# Substitutions in a minibinder against a PIN domain nuclease

The target was a PIN domain nuclease from a toxin-antitoxin system of Sphingobacteriaceae.

Target sequence: MNYLLDTHTLIWAISDQEKFSAQVIQAFNDPDNTFFVSTISFWDISLKLSVGKLSIDGMMPDEIPALALKSGFQIISLSSEESATYYKLKITNHKDPFDRMLIWQAIQRNMVFITKDKSIPEYRDAGLKILW

Starting binder, 68 residues: SKRAKRFLALLYLFIFSLVYKEYGPNAFEVIANITEEELREYIELYKEKTGISFTEEEIKEILEAMHQ

The site combined hydrophobic target residues, including I14, F28, M59, L67 and F73, with polar ones such as Q17, E63 and K70 and a loop at D30 and P31. The starting binder met it mainly through its first helix, with smaller contributions from the second and third. All binding effects described here were predicted by computation, as were the structures, and none was measured. Each step was made from, and compared with, the best design so far, called the parent.

## Step 1: Y12W+K49D

In the binder's first helix, Y12 lay against target L67, K70 and S71, while K49 in the third formed a salt bridge with target E18. Computed binding went down, and the parent stayed. W12 no longer reached S71, D49 had no lasting contact, and binder P25 left target E63. Either the bulkier ring or the lost charge pair could have been responsible.

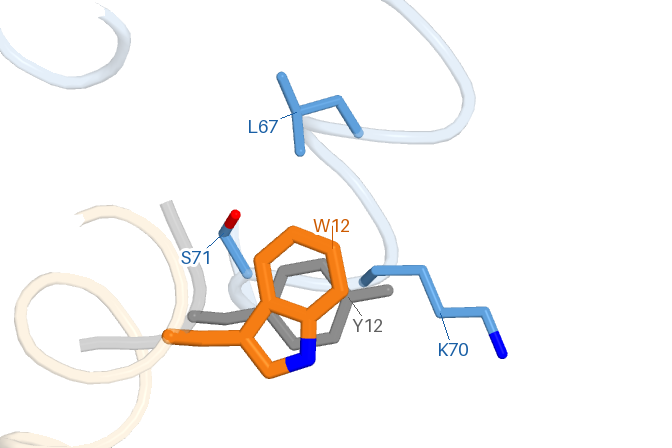
Y12W, with the old side chain in gray, the new one in orange and target L67, K70 and S71 in blue. The close-ups each come from a single predicted structure, whose polar contacts are dashed; the description keeps to bonds found in a majority of the models.

## Step 2: R6N+F7S+A9L+S17R

Along the first helix, binder R6 rested on target residues F28 through P31, and binder A9 on target S71. Binder F7 and S17 only grazed target N29 and I14, respectively. Computed binding went up, making this the new parent.

N6 hydrogen-bonded to the backbone of target D30, P31 and N33. L9 settled among target F28, F35, S71, G72 and F73, with a main-chain hydrogen bond to S71. R17 bonded to the backbone of target S15, while S7 stayed marginal. Fuller hydrophobic packing and the new hydrogen bonds probably helped, though no substitution was tested alone.

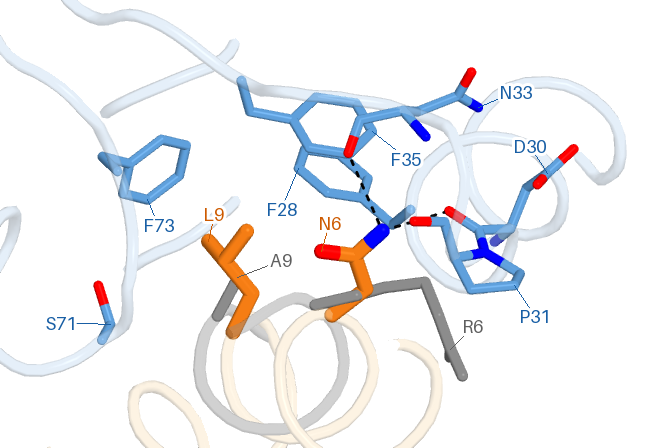
R6N and A9L with target F28, D30, P31, N33, F35, S71 and F73.

## Step 3: R3D

Binder R3, early in the first helix, only brushed target N29 and P31. Reversing its charge left computed binding about level, and the substitution was not kept. D3 made no stable contact, consistent with a peripheral position. Binder Y20 gained a hydrogen bond to the backbone of target G58 without evident benefit.

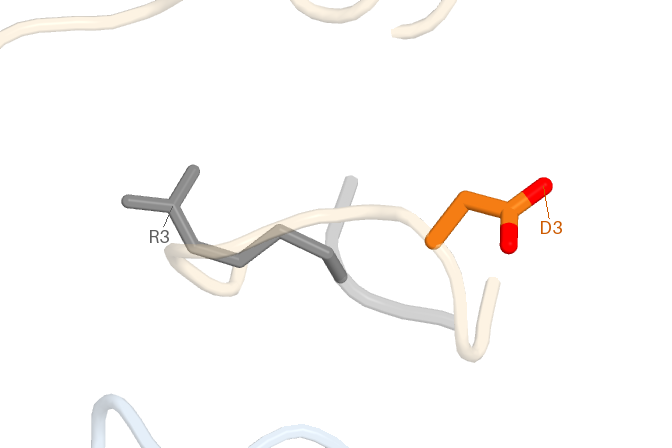
R3D, with the old binder laid onto the new pose and no target residue close enough to draw.

## Step 4: L9K+R17K

Binder L9 occupied the patch around target F28, F35 and F73, and binder R17 bonded to the backbone of target S15. Computed binding hardly moved, so the parent stood. K9 packed against the same residues, though without the main-chain bond to target S71, and K17 kept the S15 bond. Lysine's long hydrocarbon stem may have stood in for leucine.

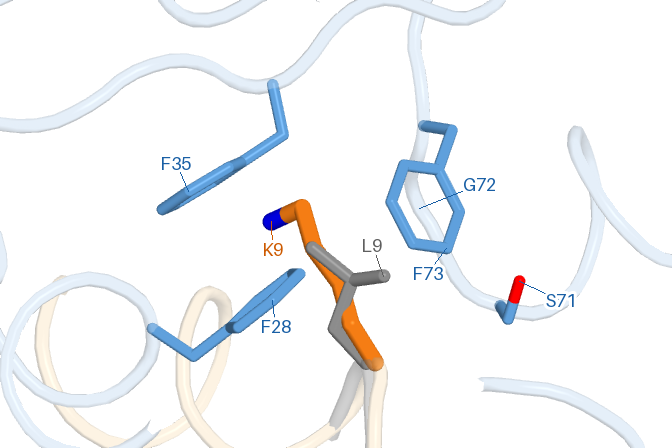
L9K with target F28, F35, S71, G72 and F73.

## Step 5: N6L+L10S

Binder N6 hydrogen-bonded to the target's D30 loop, and L10, a helical turn later, leaned on target Q17 and F28. The pair sent computed binding down and was dropped. L6 still touched the loop, but its side chain could not donate hydrogen bonds. S10 bonded to Q17 but lost target F28. Both losses plausibly mattered, and new contacts from binder Y46, T50 and I52 did not make up for them.

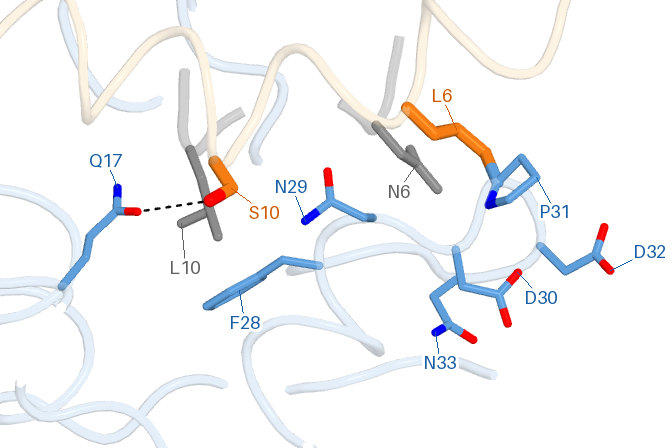
N6L+L10S with target Q17, F28, D30, P31 and N33.

## Step 6: N6Q

This substitution lengthened by one carbon the binder amide that bonded to the backbone of target D30, P31 and N33. Computed binding was essentially unchanged, and N6 stayed. Q6 bonded to the backbone of target F28 and D30, suggesting that either amide could find partners along this stretch.

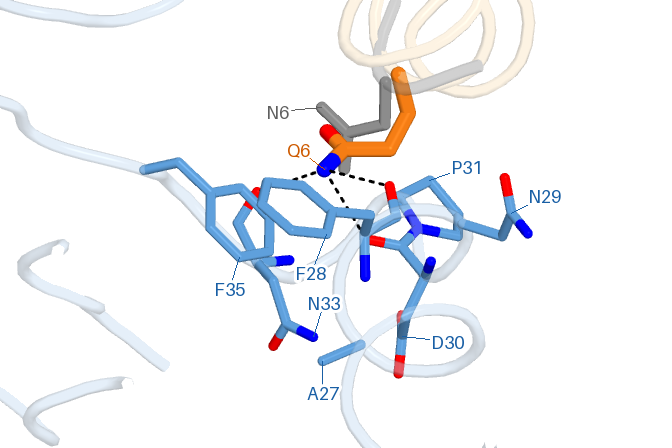
N6Q with target F28, N29, D30, P31 and N33.

## Step 7: K2F+L10N

Binder K2 touched target P31 and formed a salt bridge with D32, while binder L10 lay on target Q17 and F28. Computed binding went down sharply, and the parent was retained. The variant could not be placed reliably on the target, so its contacts could not be read. Losing a charge pair and putting a polar group beside an aromatic ring were both possible causes.

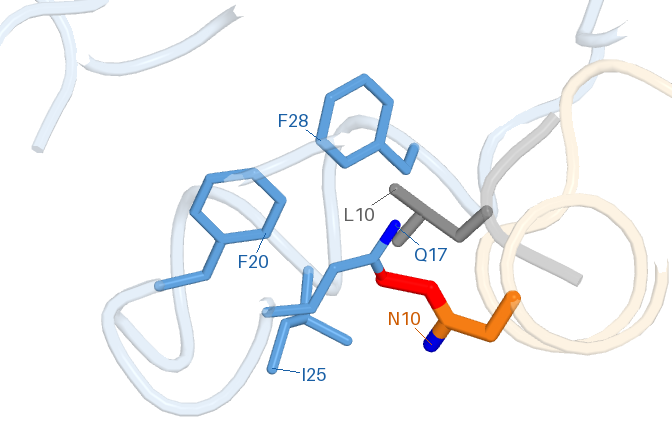
L10N with target Q17, F20, I25 and F28.

## Step 8: L13P

Binder L13, midway along the first helix, contacted target A13, I14, L67, S71 and F73. With proline there, computed binding went up, and the variant became the parent.

P13 touched only target A13, and binder L10 gained target F20. Other contacts disappeared, including the salt bridge from binder K2 to target D32 and the hydrogen bond from binder Y20 to target E63. Proline usually strains a helix and may have changed how this one sat, but the contacts did not explain the gain.

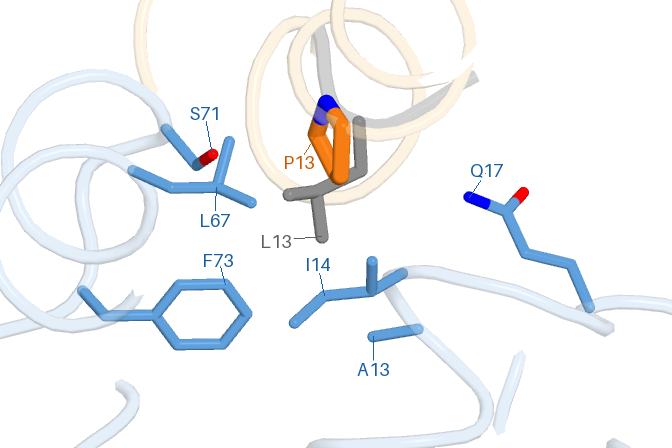
L13P with target A13, I14, Q17, L67, S71 and F73.

## Step 9: L8M

Binder L8 sat at the edge of the interface, just within reach of target K70 and S71. Methionine made no appreciable difference to computed binding and was not adopted. Its contact was equally faint, so the exchange of similar hydrophobic side chains probably altered little.

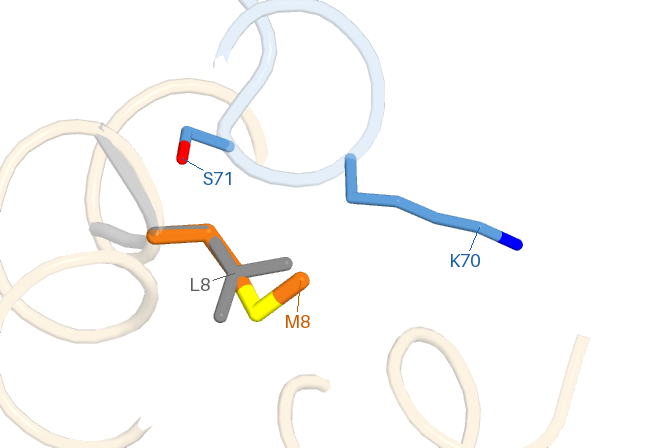
L8M with target K70 and S71.

## Step 10: N6Y+L10S

In this parent, binder N6 bonded to the backbone of target D30, and binder L10 nestled among target A13, Q17, F20 and F28. Computed binding fell a long way, and neither substitution was kept. Y6 rested on target N29 without the D30 bond, and S10 scarcely reached Q17. Binder P13 moved from target A13 to S71, suggesting that the helix had shifted as both anchors weakened.

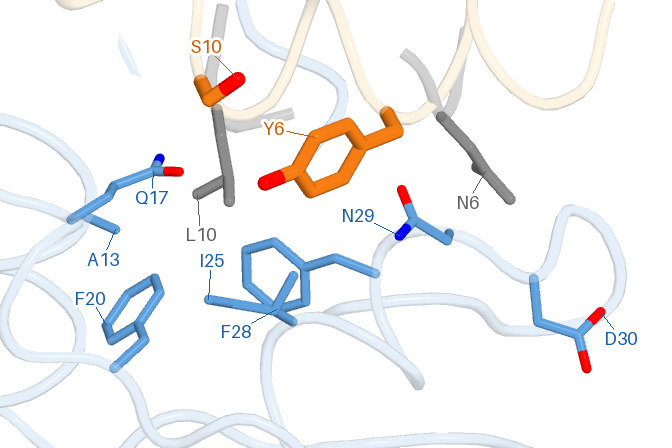
N6Y+L10S with target A13, Q17, F20, F28, N29 and D30.

## Step 11: R3H+Y12F+P13I+F28E

Binder R3 skimmed target P31, binder Y12 met target L67, K70 and S71, and binder P13 touched target A13. The binder's own F28, in its second helix, covered target A66, L67 and K70. Computed binding went far down, leaving the parent in place.

H3 packed against P31 and I13 made broader contacts than proline had. However, F12 and E28 both lost target L67, and E28 also lost A66 while forming a salt bridge with K70. Uncovering that hydrophobic surface was a plausible cost, although the four effects could not be separated.

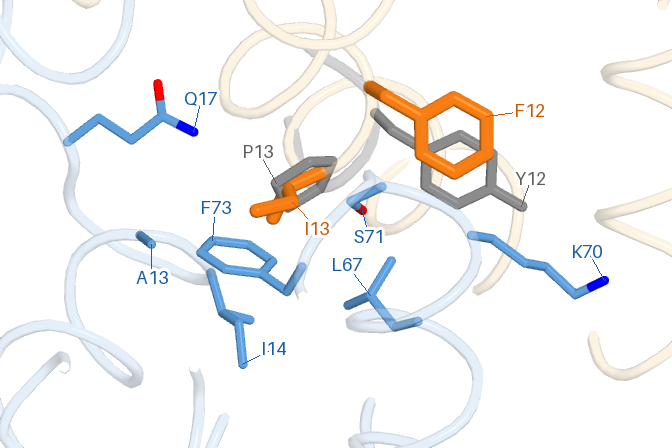
P13I and Y12F with target A13, I14, L67, K70, S71 and F73.

## Step 12: L9A+P25G

Binder L9 contacted target F28, F35, G72 and F73, and P25 in the binder's second helix rested on target E63. Computed binding went down, so both original residues stayed. A9 kept the main-chain bond to target S71 but fell short of F35 and G72, and G25 nearly lost E63. Reduced packing or glycine's flexibility could have accounted for the decline.

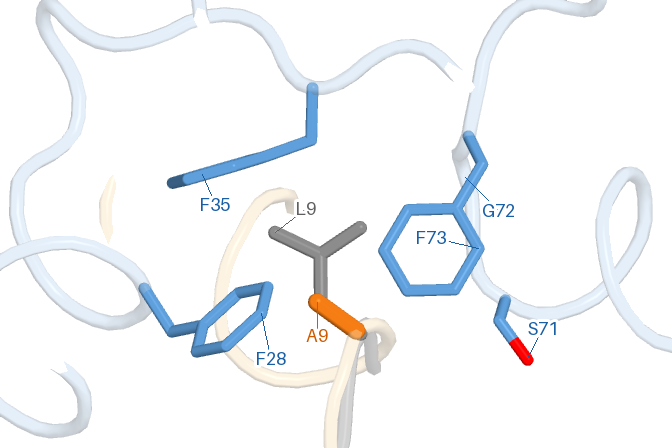
L9A with target F28, F35, S71, G72 and F73.

## Step 13: S7K+E44S

Neither S7 in the binder's first helix nor E44 in its third had a persistent target contact. Computed binding went up, and both substitutions were carried forward. K7 only grazed target F28 and N29, and S44 still made no steady contact. The contacts offered no clear explanation, though the binder's more positive charge may have played a part.

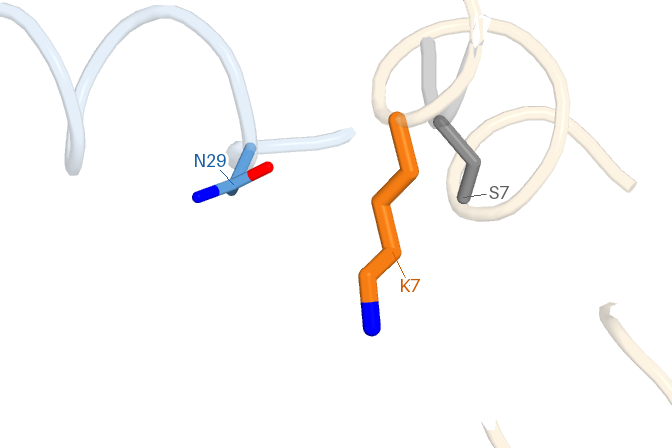
S7K with target N29.

## Step 14: K2I+L10I+R17A+F28H

Binder K2 touched target P31, and binder L10 sat among target A13, Q17, F20 and F28. Binder R17 bonded to target S15 and paired with D57, while binder F28 spanned target E63, A66, L67 and K70. The combination drove computed binding steeply down and was discarded.

Every changed position gave something up. I2 barely reached P31, I10 lost A13 and F20, A17 lost S15 and D57, and H28 lost E63 and A66. The fall may have reflected these losses added together.

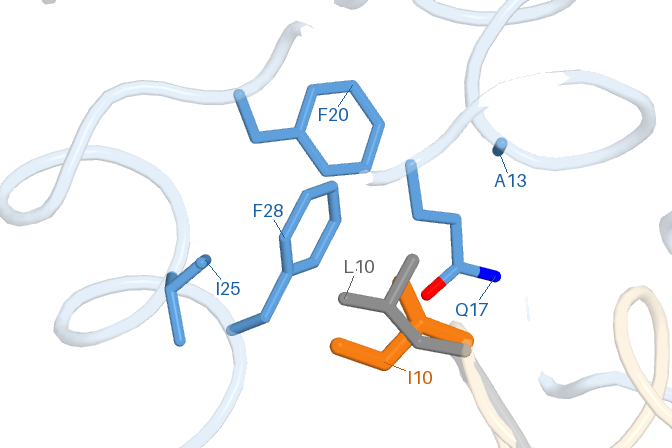
L10I with target A13, Q17, F20, I25 and F28.

## Step 15: N6R+K7F+L8F+F16Y

Binder N6 bonded to the backbone of target D30 and N33, binder K7 and L8 were peripheral, and binder F16 lay on target M59 and L67. Computed binding dropped heavily, and the parent held.

R6 bonded to the backbone of target N29 instead. F7 and F8 picked up target N29 and S71, respectively, and Y16 kept the same partners, but binder L10 lost target A13. The added aromatic contacts apparently could not offset the disturbance at positions 6 and 10.

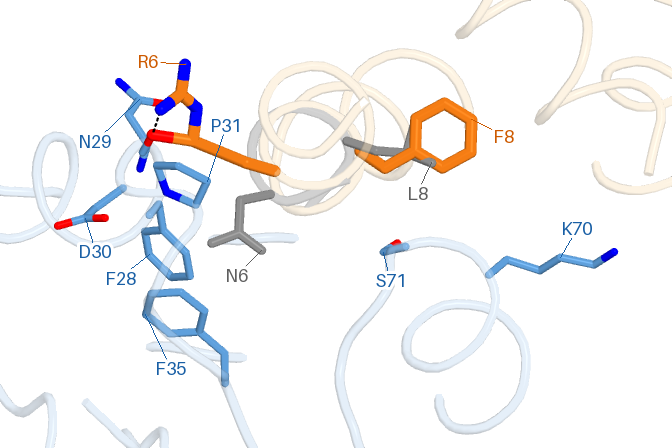
N6R and L8F with target N29, D30, P31, K70 and S71.

## Step 16: N6K

Here binder N6, with its bonds to the backbone of target D30 and N33, was changed alone. Computed binding went down, and asparagine stayed. K6 touched target P31 and bonded to N33 but not D30, while binder K2, L10 and F28 each lost some packing. Since the tolerated glutamine had kept the D30 bond, an amide able to reach that backbone seemed to matter.

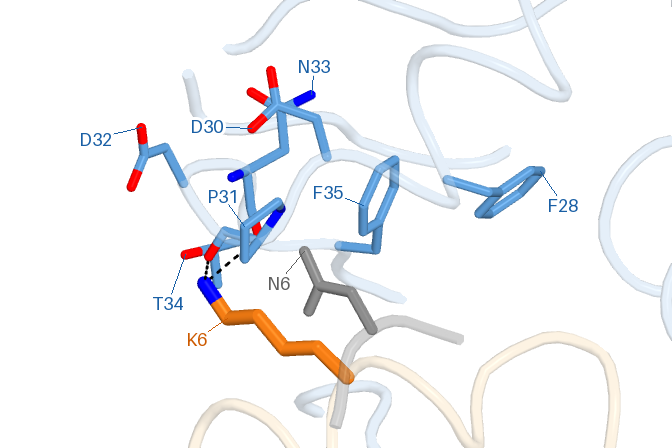
N6K with target F28, D30, P31, D32 and N33.

## Step 17: R17S

Binder R17 hydrogen-bonded to the backbone of target S15 and formed a salt bridge with D57. Computed binding stayed about the same with serine, and the parent was kept. S17 gave up both interactions and bonded to the backbone of target I14. The salt bridge therefore seemed dispensable, perhaps because a neighboring backbone bond served about as well.

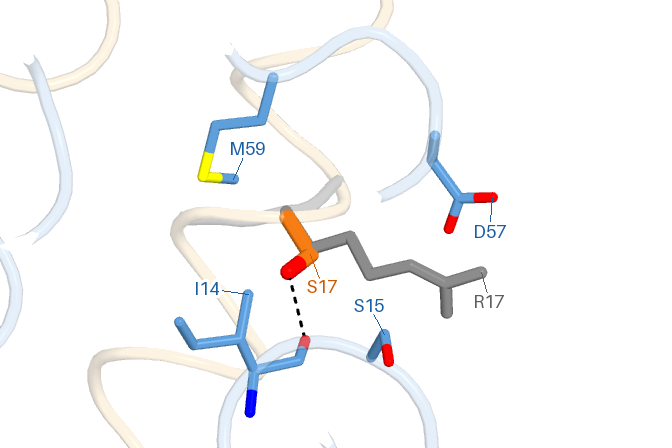
R17S with target I14, S15, D57 and M59.

## Step 18: N6E+L9K+Y12L+I52V

Binder N6 held the target's D30 loop, binder L9 filled the aromatic patch, and binder Y12 covered target L67, K70 and S71. I52, in a binder loop, lightly touched target I25 and N29. Computed binding went down by a wide margin, and the variant was set aside.

No dependable bound arrangement emerged. L9K had been tolerated in an earlier parent, so suspicion fell more on glutamate, which cannot donate hydrogen bonds to backbone carbonyls, or on the loss of the Y12 ring.

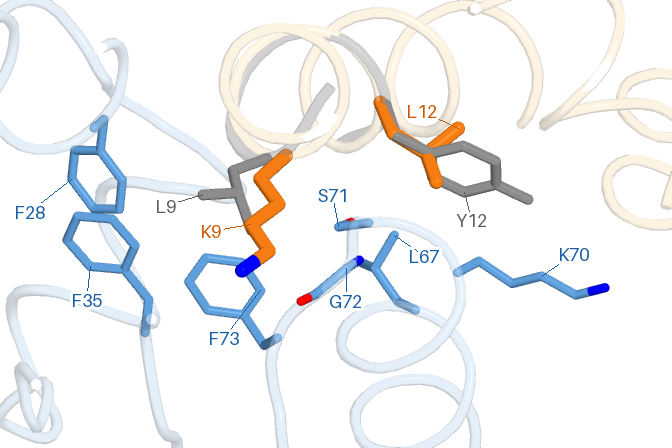
L9K and Y12L, with the variant laid onto the earlier design's pose, beside target F28, F35, L67, K70 and F73.

## Step 19: N6R+K7F+L9P+F16Y

Binder N6 bonded to target D30 and N33, and binder K7 was marginal. Binder L9 packed into the aromatic patch and bonded to target S71, while binder F16 met target M59 and L67. Computed binding ended far below that of the parent, which remained.

R6 merely touched target P31, F7 had no lasting contact, and Y16 kept its partners. P9 lost target F35, G72 and the S71 bond, consistent with proline's short reach and missing backbone NH. Binder K2, L10 and Y20 also lost packing, so the damage was probably spread along the helix.

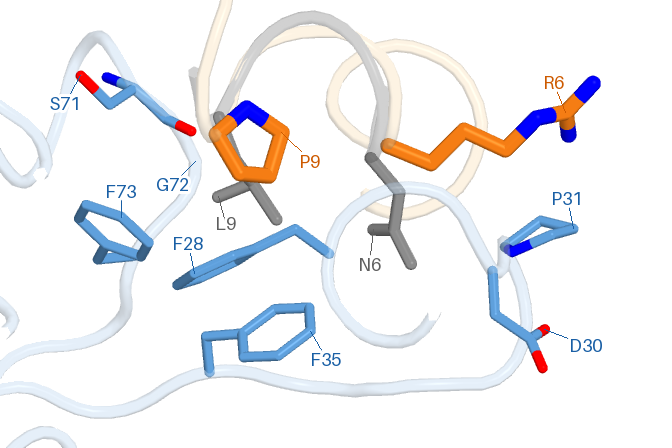
L9P and N6R with target F28, D30, P31, F35, S71, G72 and F73.

## The resulting design: R6N+F7K+A9L+L13P+S17R+E44S

The best design came from step 13 and included the substitutions kept at steps 2 and 8, with position 7 passing through serine to lysine. Its computed binding was far above that of the start, and its interface was predicted with confidence.

Final sequence: SKRAKNKLLLLYPFIFRLVYKEYGPNAFEVIANITEEELREYISLYKEKTGISFTEEEIKEILEAMHQ

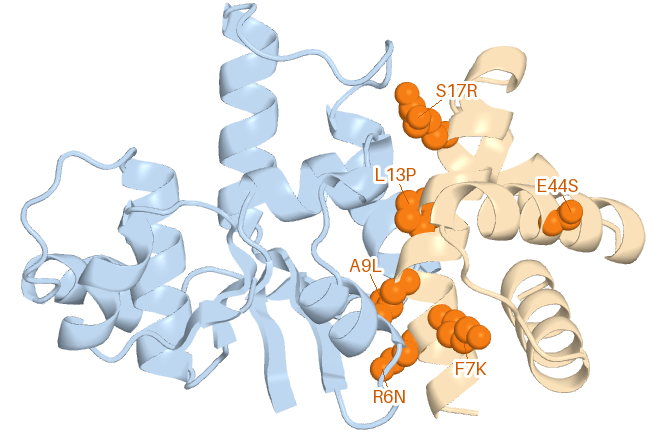
The whole final complex, with the target in pale blue, the binder in pale orange and the side chains that differ from the start as orange spheres.

## What this target wanted from a binder

The predictions favored a first helix anchored at binder positions 6, 9 and 10. Position 6 suited an amide, asparagine or glutamine, bonded to the backbone of target D30. Position 9 suited a long aliphatic segment against target F28, F35 and F73, supplied by leucine or, in one variant, lysine. Position 10 favored leucine against target A13, Q17, F20 and F28. Every variant replacing it lowered computed binding, although each carried other substitutions too.

Aromatic binder residues Y12, F16 and F28 covered the surface around target L67, and binder Y20 and P25 lay against target E63. Evidence for keeping the first three and P25 came only from combined substitutions, and Y20 was never varied. Proline was preferred to leucine at position 13, and K7 with S44 was favored as a pair, in both cases for unclear reasons. Positions 3, 8 and 17 tolerated the single substitutions tried.

The predictions argued against lysine at binder position 6 and, less directly, against other charged or hydrophobic residues there. They also disfavored variants with alanine or proline at 9, a polar or beta-branched residue at 10, or a polar replacement for the binder's F28.